# Side-chain replacements in a nanobody against an anti-anti-sigma factor

A helical surface on which leucines lie among charged and polar groups poses a chemical problem: a binder must cover the hydrocarbon without burying charges that lack partners. The site examined here, on an anti-anti-sigma regulatory factor from Bacillaceae, was such a surface.

Target sequence: MVPITKGIAILPLIGEVDTERATLLLEETLKKANELKLSHLLFDLSGVMIVDTMVAHQIFKIVDALGLLGVKTILIGIRPEVAQTMIQLGIDFSKITIEANLEQALLGLNLTIDTLG

Starting nanobody: QVQLQESGGGLVQAGGSLRLSCTTSGLTPNIVELSWFRQAPGEEREFVGAILRRGGGTDYADSVKGRFTISRDNAKNTFYLQMNSLKTEDTAVYYCAALVLKDLRTLRLYDYWGQGTQVTVSS

In silico complex, binder last:
């Protein structure tokens, strides 16, 4: 997890997410978000090449748990082919904010390169 | 500190349907995920499916996809497993389990389990 500015960090999802590591990743994410006193966490999915309902469920589980701490999440970097697969699988995005990339997510938070200083 | 109680089990003919309920009490706002598992005699406990308490995310074991549906009623602190097109191999004790963020100080996640309800599918 990499801080961007006060209250905002980015978490790149790299490697494979399995069930044994999912709980540990979730606990570590919660602890770090609390330490940094985050208001927002950006999940960078650009390293995610394949998605199924299990992977989506694990991502949404992290989103929901962060919500218990008052941390809002934004998904970024979803590859076009992954987005098509998520639609074909009927994965529901209605409660999750999605932006194309980091720049669009920061614009949605009223941030520019000048404010990141 | 979360308590779970399953109900709705029983005997059903193959091809029939049953709905199981899991009523939760205690730290129910802190539940992240509610899961259903099952265990047949002499077998290991098997994941059936899960639902997030707040989001719409669900996941199911391949053996039950298209036949079983998990839903929730947060106002009643109750989760459901709708089982359709039941087969004899679905015979098992069914358990609900909750993943809970027990306290905000430690940020530790805990699993809580119900006592189970028997489902028997006759041919």
């Amino acid at each position: 997890m990499v801080p961007i500015t006060k209250g905002i960090a980015i978490l790149p999802l790299i490697g494979e997410v399995d069930t044994e590591r999912a709980t540990l990743l979730l606990e570590e994410t919660l602890k770090k978000a609390n330490e940094l006193k985050l208001s927002h966490l950006l999940f960078d999915l650009s390293g995610v090449m394949i998605v199924d309902t299990m992977v989506a469920h694990q991502i949404f589980k992290i989103v929901d748990a962060l919500g218990l701490l008052g941390v809002k999440t934004i998904l970024i970097g979803i590859r076009p082919e992954v987005a098509q697969t998520m639609i074909q699988l009927g994965i529901d995005f209605s409660k999750i904010t999605i932006e194309a990339n980091l720049e669009q997510a920061l614009l949605g938070l009223n941030l520019t390169i000048d404010t990141l200083g | 500190q979360v308590q779970l109680q399953e109900s709705g089990g029983g005997l059903v003919q193959a091809g029939g349907s049953l709905r199981l309920s899991c009523t939760t009490s205690g730290l129910t706002p802190n539940i992240v995920e509610l899961s259903w598992f099952r265990q047949a005699p002499g077998e290991e406990r098997e994941f059936v499916g899960a639902i997030l308490r707040r989001g719409g995310g669900t996941d199911y074991a391949d053996s039950v996809k298209g036949r079983f549906t998990i839903s929730r009623d947060n106002a009643k602190n109750t989760f459901y497993l709708q089982m359709n097109s039941l087969k004899t191999e679905d015979t098992a004790v069914y358990y609900c389990a909750a993943l809970v963020l027990k306290d905000l100080r430690t940020l530790r996640l805990y699993d809580y389990w119900g006592q189970g309800t028997q489902v028997t599918v006759s041919s």

All structures and binding outcomes were predicted computationally, and none was measured. Each design was compared with its parent, the best design so far. Numbering is sequential along each chain, and every replaced residue belongs to the nanobody.

## p.Leu52Arg, p.Asp59His and p.Arg108Ser

In CDR2, Leu52 lay against target His57, Phe60 and Lys61, and Asp59 against target Met54 and His57. Arg108 grazed target Glu27. The design ranked far worse, with no reliable pose. Arginine may have been repelled by target Lys61, although no replacement was isolated.

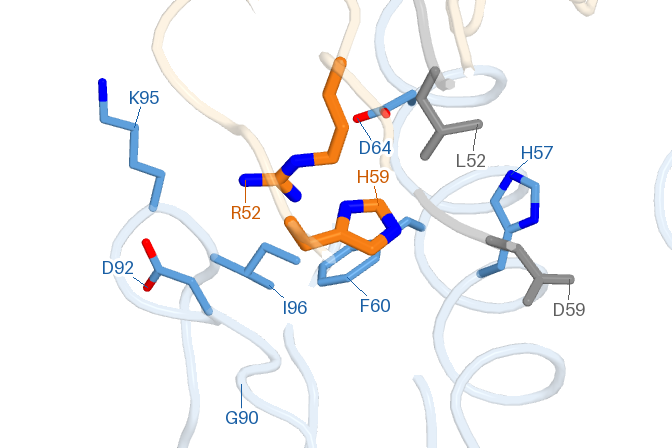
Replacements p.Leu52Arg and p.Asp59His near target His57 and Phe60, with old side chains gray, new ones orange and target residues blue. Only one of the repeated predictions is pictured each time, with dashes for its possible hydrogen bonds; the text follows the consensus of the predictions, so the two can differ.

## p.Ile51Thr, p.Thr58Ser and p.Leu99Phe

Ile51 and Thr58 only brushed target His57, and Leu99 target Lys61. A much weaker binder was expected. No dependable complex emerged, and those marginal contacts did not explain why.

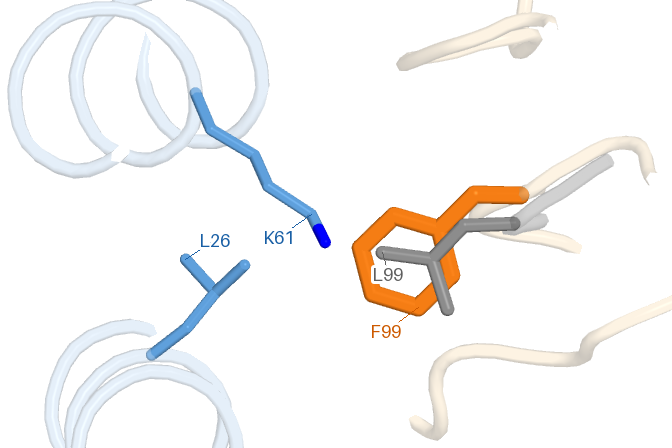
Replacement p.Leu99Phe with target Leu26 and Lys61.

## p.Arg54Ala and p.Gly55Ser

Arg54 skimmed target Asp64, Leu68 and Lys95, while the Gly55 backbone hydrogen-bonded to that aspartate. The pair was predicted to be beneficial and was carried forward. Ala54 settled against target Asp64, and Ser55 added a side-chain hydrogen bond to it. Backbone bonds also joined binder Ser55 and Thr58 to target Asp92 and Leu89, respectively, plausibly anchoring CDR2.

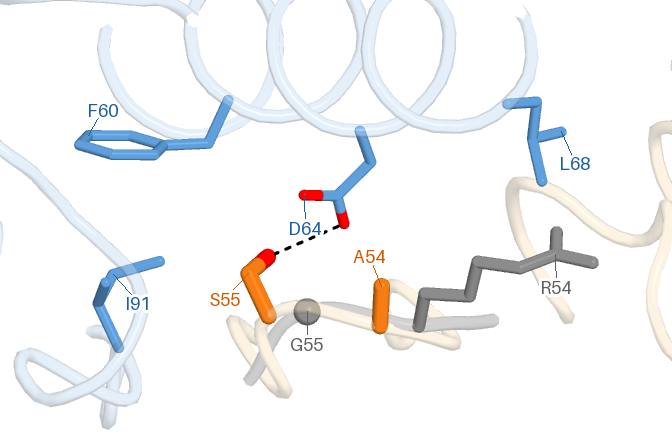
Replacements p.Arg54Ala and p.Gly55Ser with target Asp64 and Ile91.

## p.Leu52Met and p.Leu101Val

Leu52 covered target His57, Phe60 and Lys61, and Leu101 in CDR3 met target Leu68 and Leu69. This design ranked much worse and could not be placed confidently. Both replacements were nonpolar, suggesting that shape mattered at one or both positions.

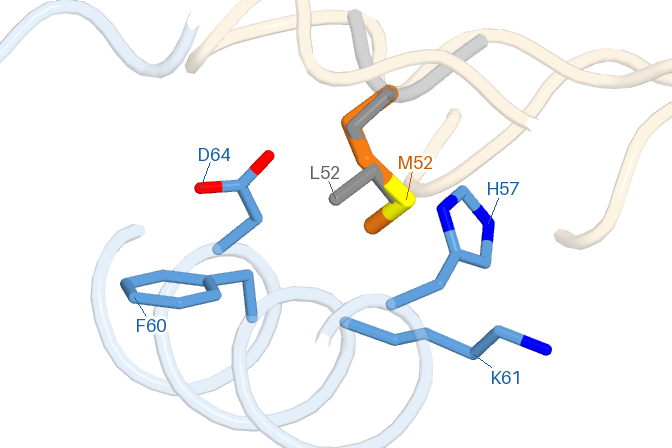
Replacement p.Leu52Met with target His57, Phe60 and Lys61.

## p.Gly56Tyr and p.Leu107Glu

Gly56 bordered target Leu89 and Gly90, while Leu107 rested among target Leu30, Lys31, Asn34 and Leu69. The prediction was deleterious. Tyr56 remained peripheral, and Glu107 hydrogen-bonded to target Asn34 but lost Leu69. The bond probably did not repay placing a charge beside leucines.

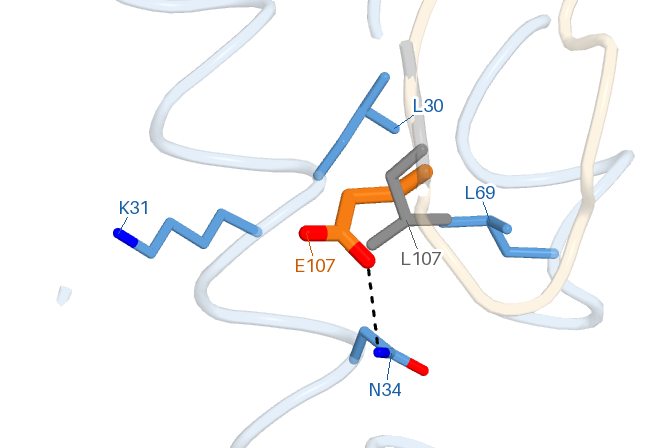
Replacement p.Leu107Glu with target Leu30, Asn34 and Leu69.

## p.Leu101Arg and p.Leu107Met

Both binder leucines touched target Leu69, with Leu101 also reaching target Leu68. The variant was expected to bind far more weakly. Its pose was uncertain, but arginine on a nonpolar patch was a likely liability.

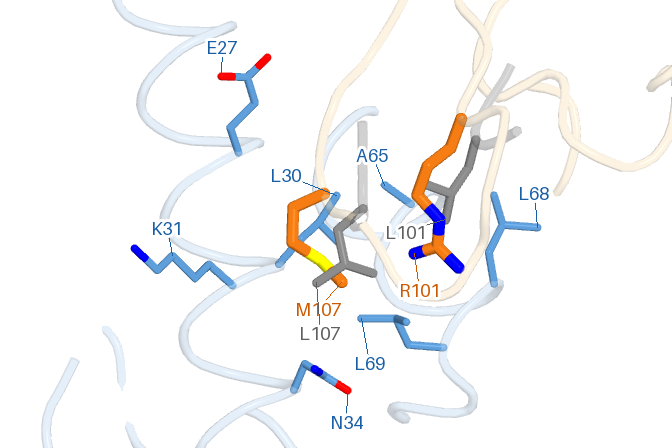
Replacements p.Leu101Arg and p.Leu107Met with target Leu30, Leu68 and Leu69.

## p.Asn30Arg, p.Val32Ile and p.Leu107Ile

In CDR1, Asn30 grazed target Leu68 and Val32 met target Ala65. Leu107 bridged target Leu30, Lys31, Asn34 and Leu69. The design ranked better and became the parent. Ile32 extended to target Leu68, Ile107 preserved the leucine's contacts, and Arg30 stayed marginal. The backbone of binder Arg105 also bonded to target Asn34. That bond or the wider nonpolar coverage may have helped.

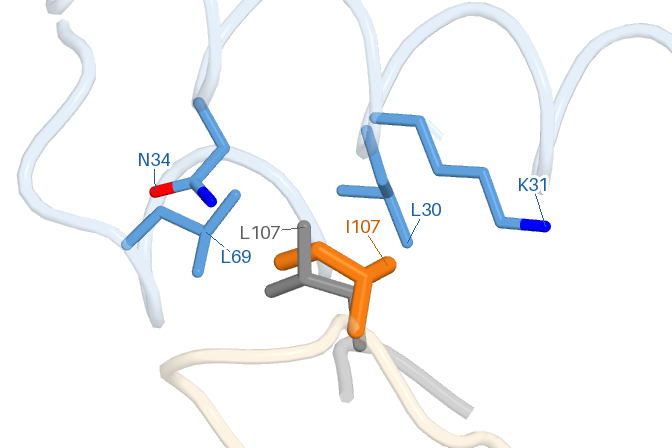
Replacement p.Leu107Ile with target Leu30, Lys31, Asn34 and Leu69.

## p.Gly57Ala, p.Leu101Ile and p.Leu109Glu

Gly57 skirted target His57 and the Leu89 region. Leu101 contacted target Leu68 and Leu69, and Leu109 target Leu26 and Leu30. The set was predicted to be strongly deleterious. Ala57 met target Leu89, but Ile101 lost target Leu69, Glu109 had no stable partner, and binder Ile107 left target Lys31 and Asn34. Added charge and altered branching may have loosened CDR3.

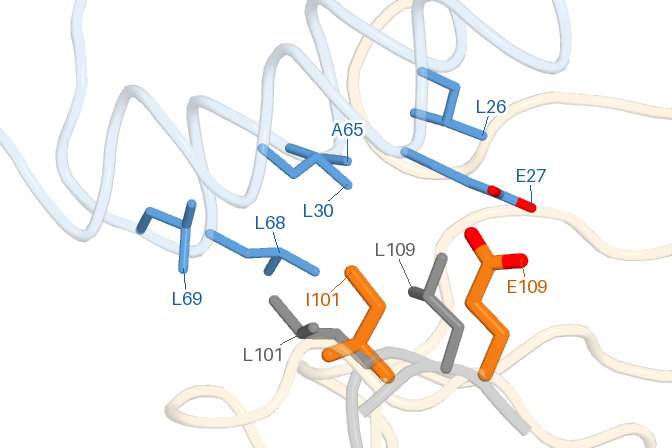
Replacements p.Leu101Ile and p.Leu109Glu with target Leu26, Leu30 and Leu68.

## p.Leu52His and p.Ile107Tyr

Leu52 occupied the patch around target Phe60, and Ile107 lay between target Leu30 and Leu69. A far weaker binder was predicted, without a credible pose. Rigid, more polar rings perhaps fitted poorly where aliphatic chains had sat.

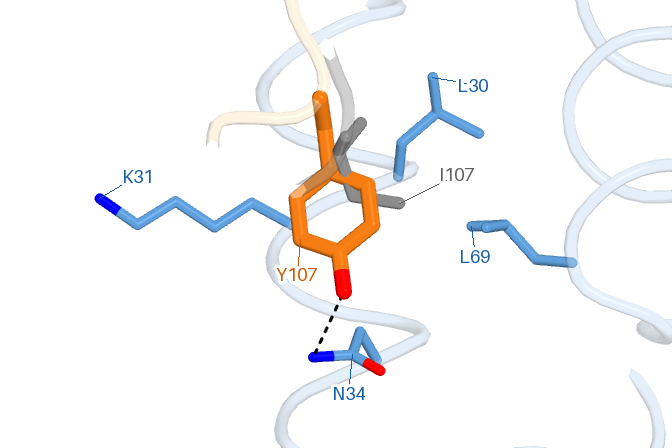
Replacement p.Ile107Tyr with target Leu30 and Leu69.

## p.Gly57Arg and p.Ile107Leu

Gly57 lightly touched target His57 and Leu89, while Ile107 spanned target Leu30, Lys31, Asn34 and Leu69. The combination ranked worse. Arg57 reached target Phe60, but binder Thr58 lost its backbone bond, and Leu101 and Leu107 lost their target leucines. Since Leu107 had served earlier parents, the bulky arginine seemed the likelier cause.

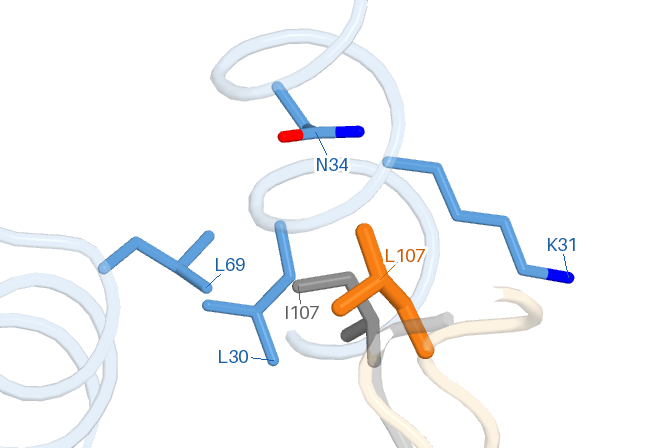
Replacement p.Ile107Leu with target Lys31 and Asn34.

## p.Pro29Ser and p.Glu33Tyr

Pro29 brushed target Leu68, whereas Glu33 hydrogen-bonded to target His57 and formed a salt bridge with target Lys61. The predicted effect was severely deleterious. Ser29 remained marginal, and Tyr33 leaned on the lysine with neither polar interaction. Losing the charge pair was probably costly, though removing proline may also have relaxed CDR1.

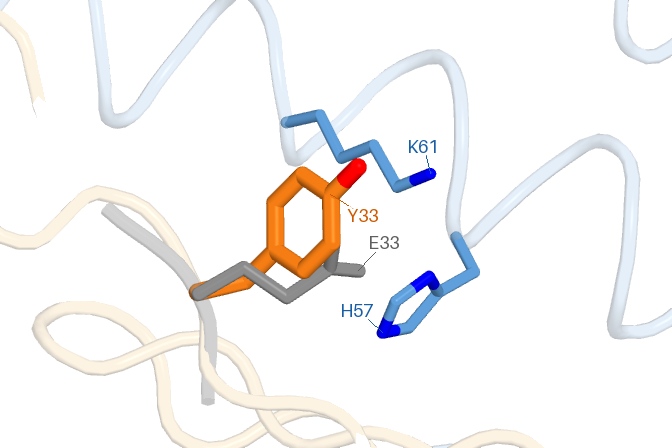
Replacement p.Glu33Tyr with target His57 and Lys61.

## p.Ser55Ile, p.Leu101Thr and p.Leu109Phe

Ser55 bonded to target Asp64 and Asp92, and Leu101 and Leu109 each covered target leucines. The design ranked far worse. Ile55 gained target Phe60 and Val63 but forfeited the side-chain hydrogen bond, Thr101 lost target Leu69, and Phe109 kept the leucine's partners. The two losses apparently outweighed the added packing.

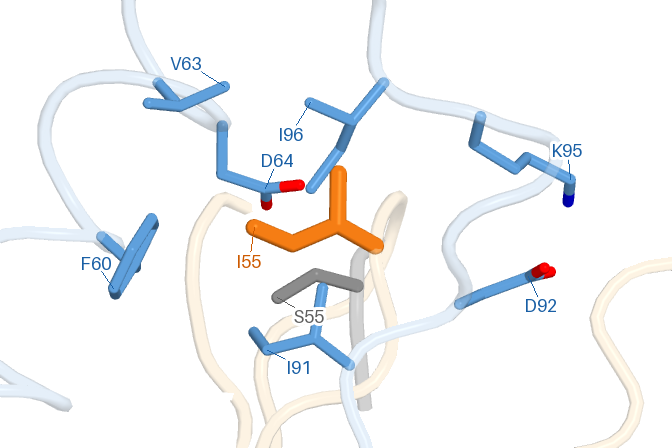
Replacement p.Ser55Ile with target Phe60, Val63 and Asp64.

## p.Pro29Leu, p.Ile51Arg and p.Ser55Asp

Pro29 and Ile51 scarcely reached target Leu68 and His57, respectively, while Ser55 bonded to target Asp64. Much weaker binding was expected. Leu29 stayed peripheral and Arg51 found no lasting contact. Asp55 formed a salt bridge with target Lys95 but abandoned the serine's bonds, plausibly repelled by target Asp64.

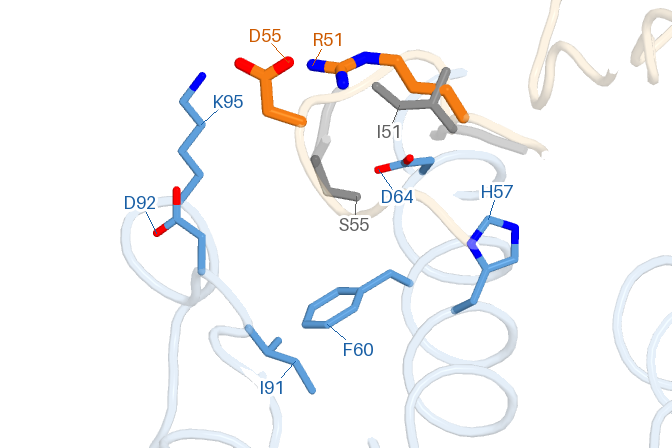
Replacements p.Ile51Arg and p.Ser55Asp with target His57, Asp64 and Lys95.

## p.Ser55Asn and p.Asp59Ala

Ser55 engaged target Asp64, Ile91 and Asp92, and Asp59 lay on target Met54 and His57. The pair was predicted to be neutral, and the parent was retained. Asn55, also a hydrogen-bond donor, preserved the serine's bonds and added one to the backbone of target Phe60. Ala59 lost target Met54, which binder Phe47 picked up, so gains and losses may have balanced.

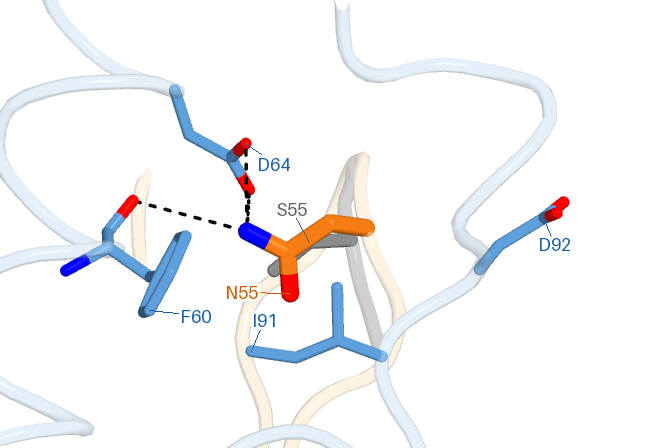
Replacement p.Ser55Asn with target Phe60, Asp64 and Asp92.

## p.Leu52Ile and p.Leu104Thr

Leu52 sat on target His57, Phe60 and Lys61, while Leu104 skimmed target Asn34, Leu68 and Leu69. The result ranked much worse. Ile52 kept those partners and added target Asp64, and Thr104 rested on target Leu69, so the contacts left the decline unexplained.

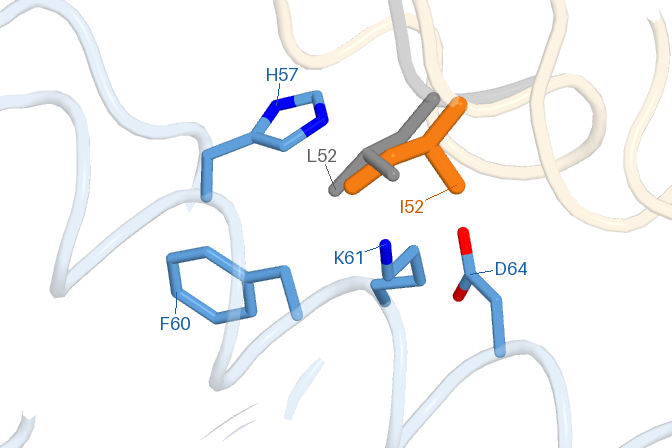
Replacement p.Leu52Ile with target Phe60, Lys61 and Asp64.

## p.Leu52Tyr, p.Leu99Pro and p.Leu101Gly

Leu52 and Leu101 covered the target's Phe60 and Leu68 patches, and Leu99 grazed target Leu26 and Lys61. The replacements were predicted to be highly deleterious. No trustworthy pose resulted; crowding by tyrosine, backbone restriction by proline and lost packing at glycine could each have contributed.

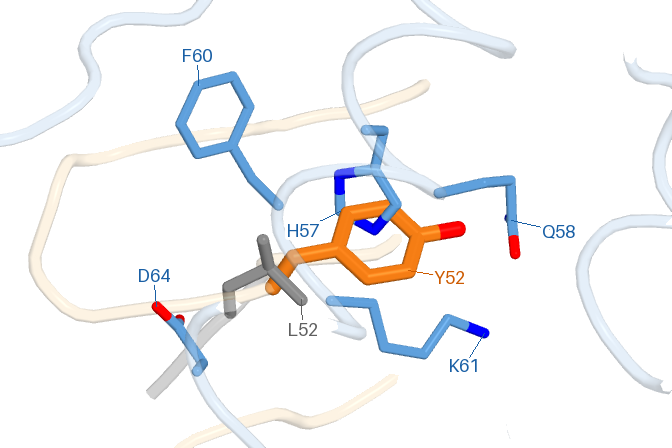
Replacement p.Leu52Tyr, laid onto the parent's pose, with target His57, Phe60 and Lys61.

## p.Leu52Ile and p.Ala54His

Leu52 adjoined target His57, Phe60 and Lys61, and Ala54 target Asp64. This design was expected to be a weaker binder. Ile52 again added target Asp64 and His54 reached target Lys95, but binder Ile32 lost target Leu68. A second decline with Ile52 suggested, without proving, that branching near the backbone was unfavorable there.

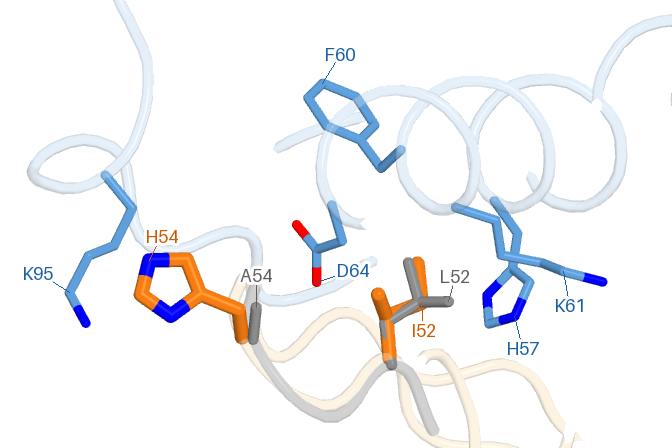
Replacements p.Leu52Ile and p.Ala54His with target Phe60, Asp64 and Lys95.

## p.Gly57Val and p.Leu99Phe

Gly57 made glancing contact with target His57 and Leu89, as did Leu99 with target Leu26 and Lys61. The design ranked better and was kept. Val57 packed against target His57 and Phe60, its backbone bonding to the histidine, and Phe99 pressed on target Leu26 and Lys61. Filling these margins apparently outweighed losing the backbone bond of binder Thr58. Phe99 had earlier appeared in a far worse design, so its surroundings or companion replacements probably mattered.

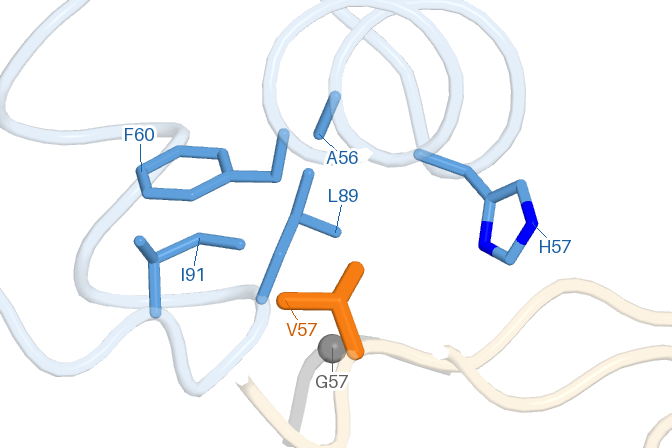
Replacement p.Gly57Val with target His57 and Phe60.

## The accumulated replacements

This last design was the best overall, ranking far better than the start with a confidently predicted interface. It carried p.Asn30Arg, p.Val32Ile, p.Arg54Ala, p.Gly55Ser, p.Gly57Val, p.Leu99Phe and p.Leu107Ile.

Final nanobody: QVQLQESGGGLVQAGGSLRLSCTTSGLTPRIIELSWFRQAPGEEREFVGAILRASGVTDYADSVKGRFTISRDNAKNTFYLQMNSLKTEDTAVYYCAAFVLKDLRTIRLYDYWGQGTQVTVSS

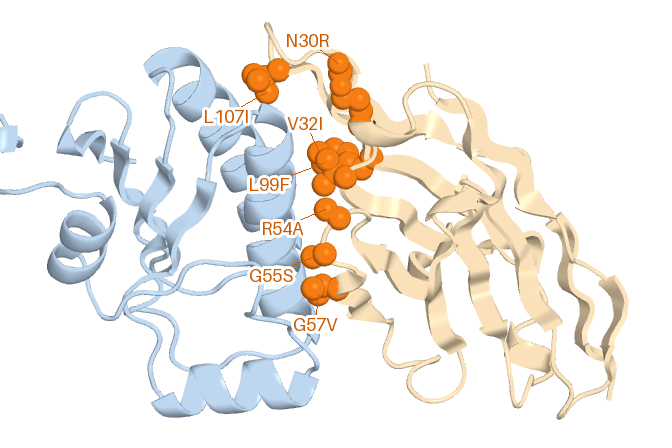
The final complex, with the target pale blue, the binder pale orange and side chains differing from the start as orange spheres.

The predictions favored aliphatic side chains at binder positions 101, 107 and 109 over the target's leucines, and leucine itself at 52 and 101. They favored glutamate at binder position 33 for target His57 and Lys61, and a small residue at 54 with a neutral hydrogen-bond donor at 55 for target Asp64. Gains accompanied larger nonpolar side chains at binder positions 32, 57 and 99. Because replacements always came in groups, these preferences remained inferences. On that evidence, the changes to avoid were charges on the leucine patches, an acid facing target Asp64, loss of the salt bridge to target Lys61, and even conservative reshaping of binder Leu52 or Leu101.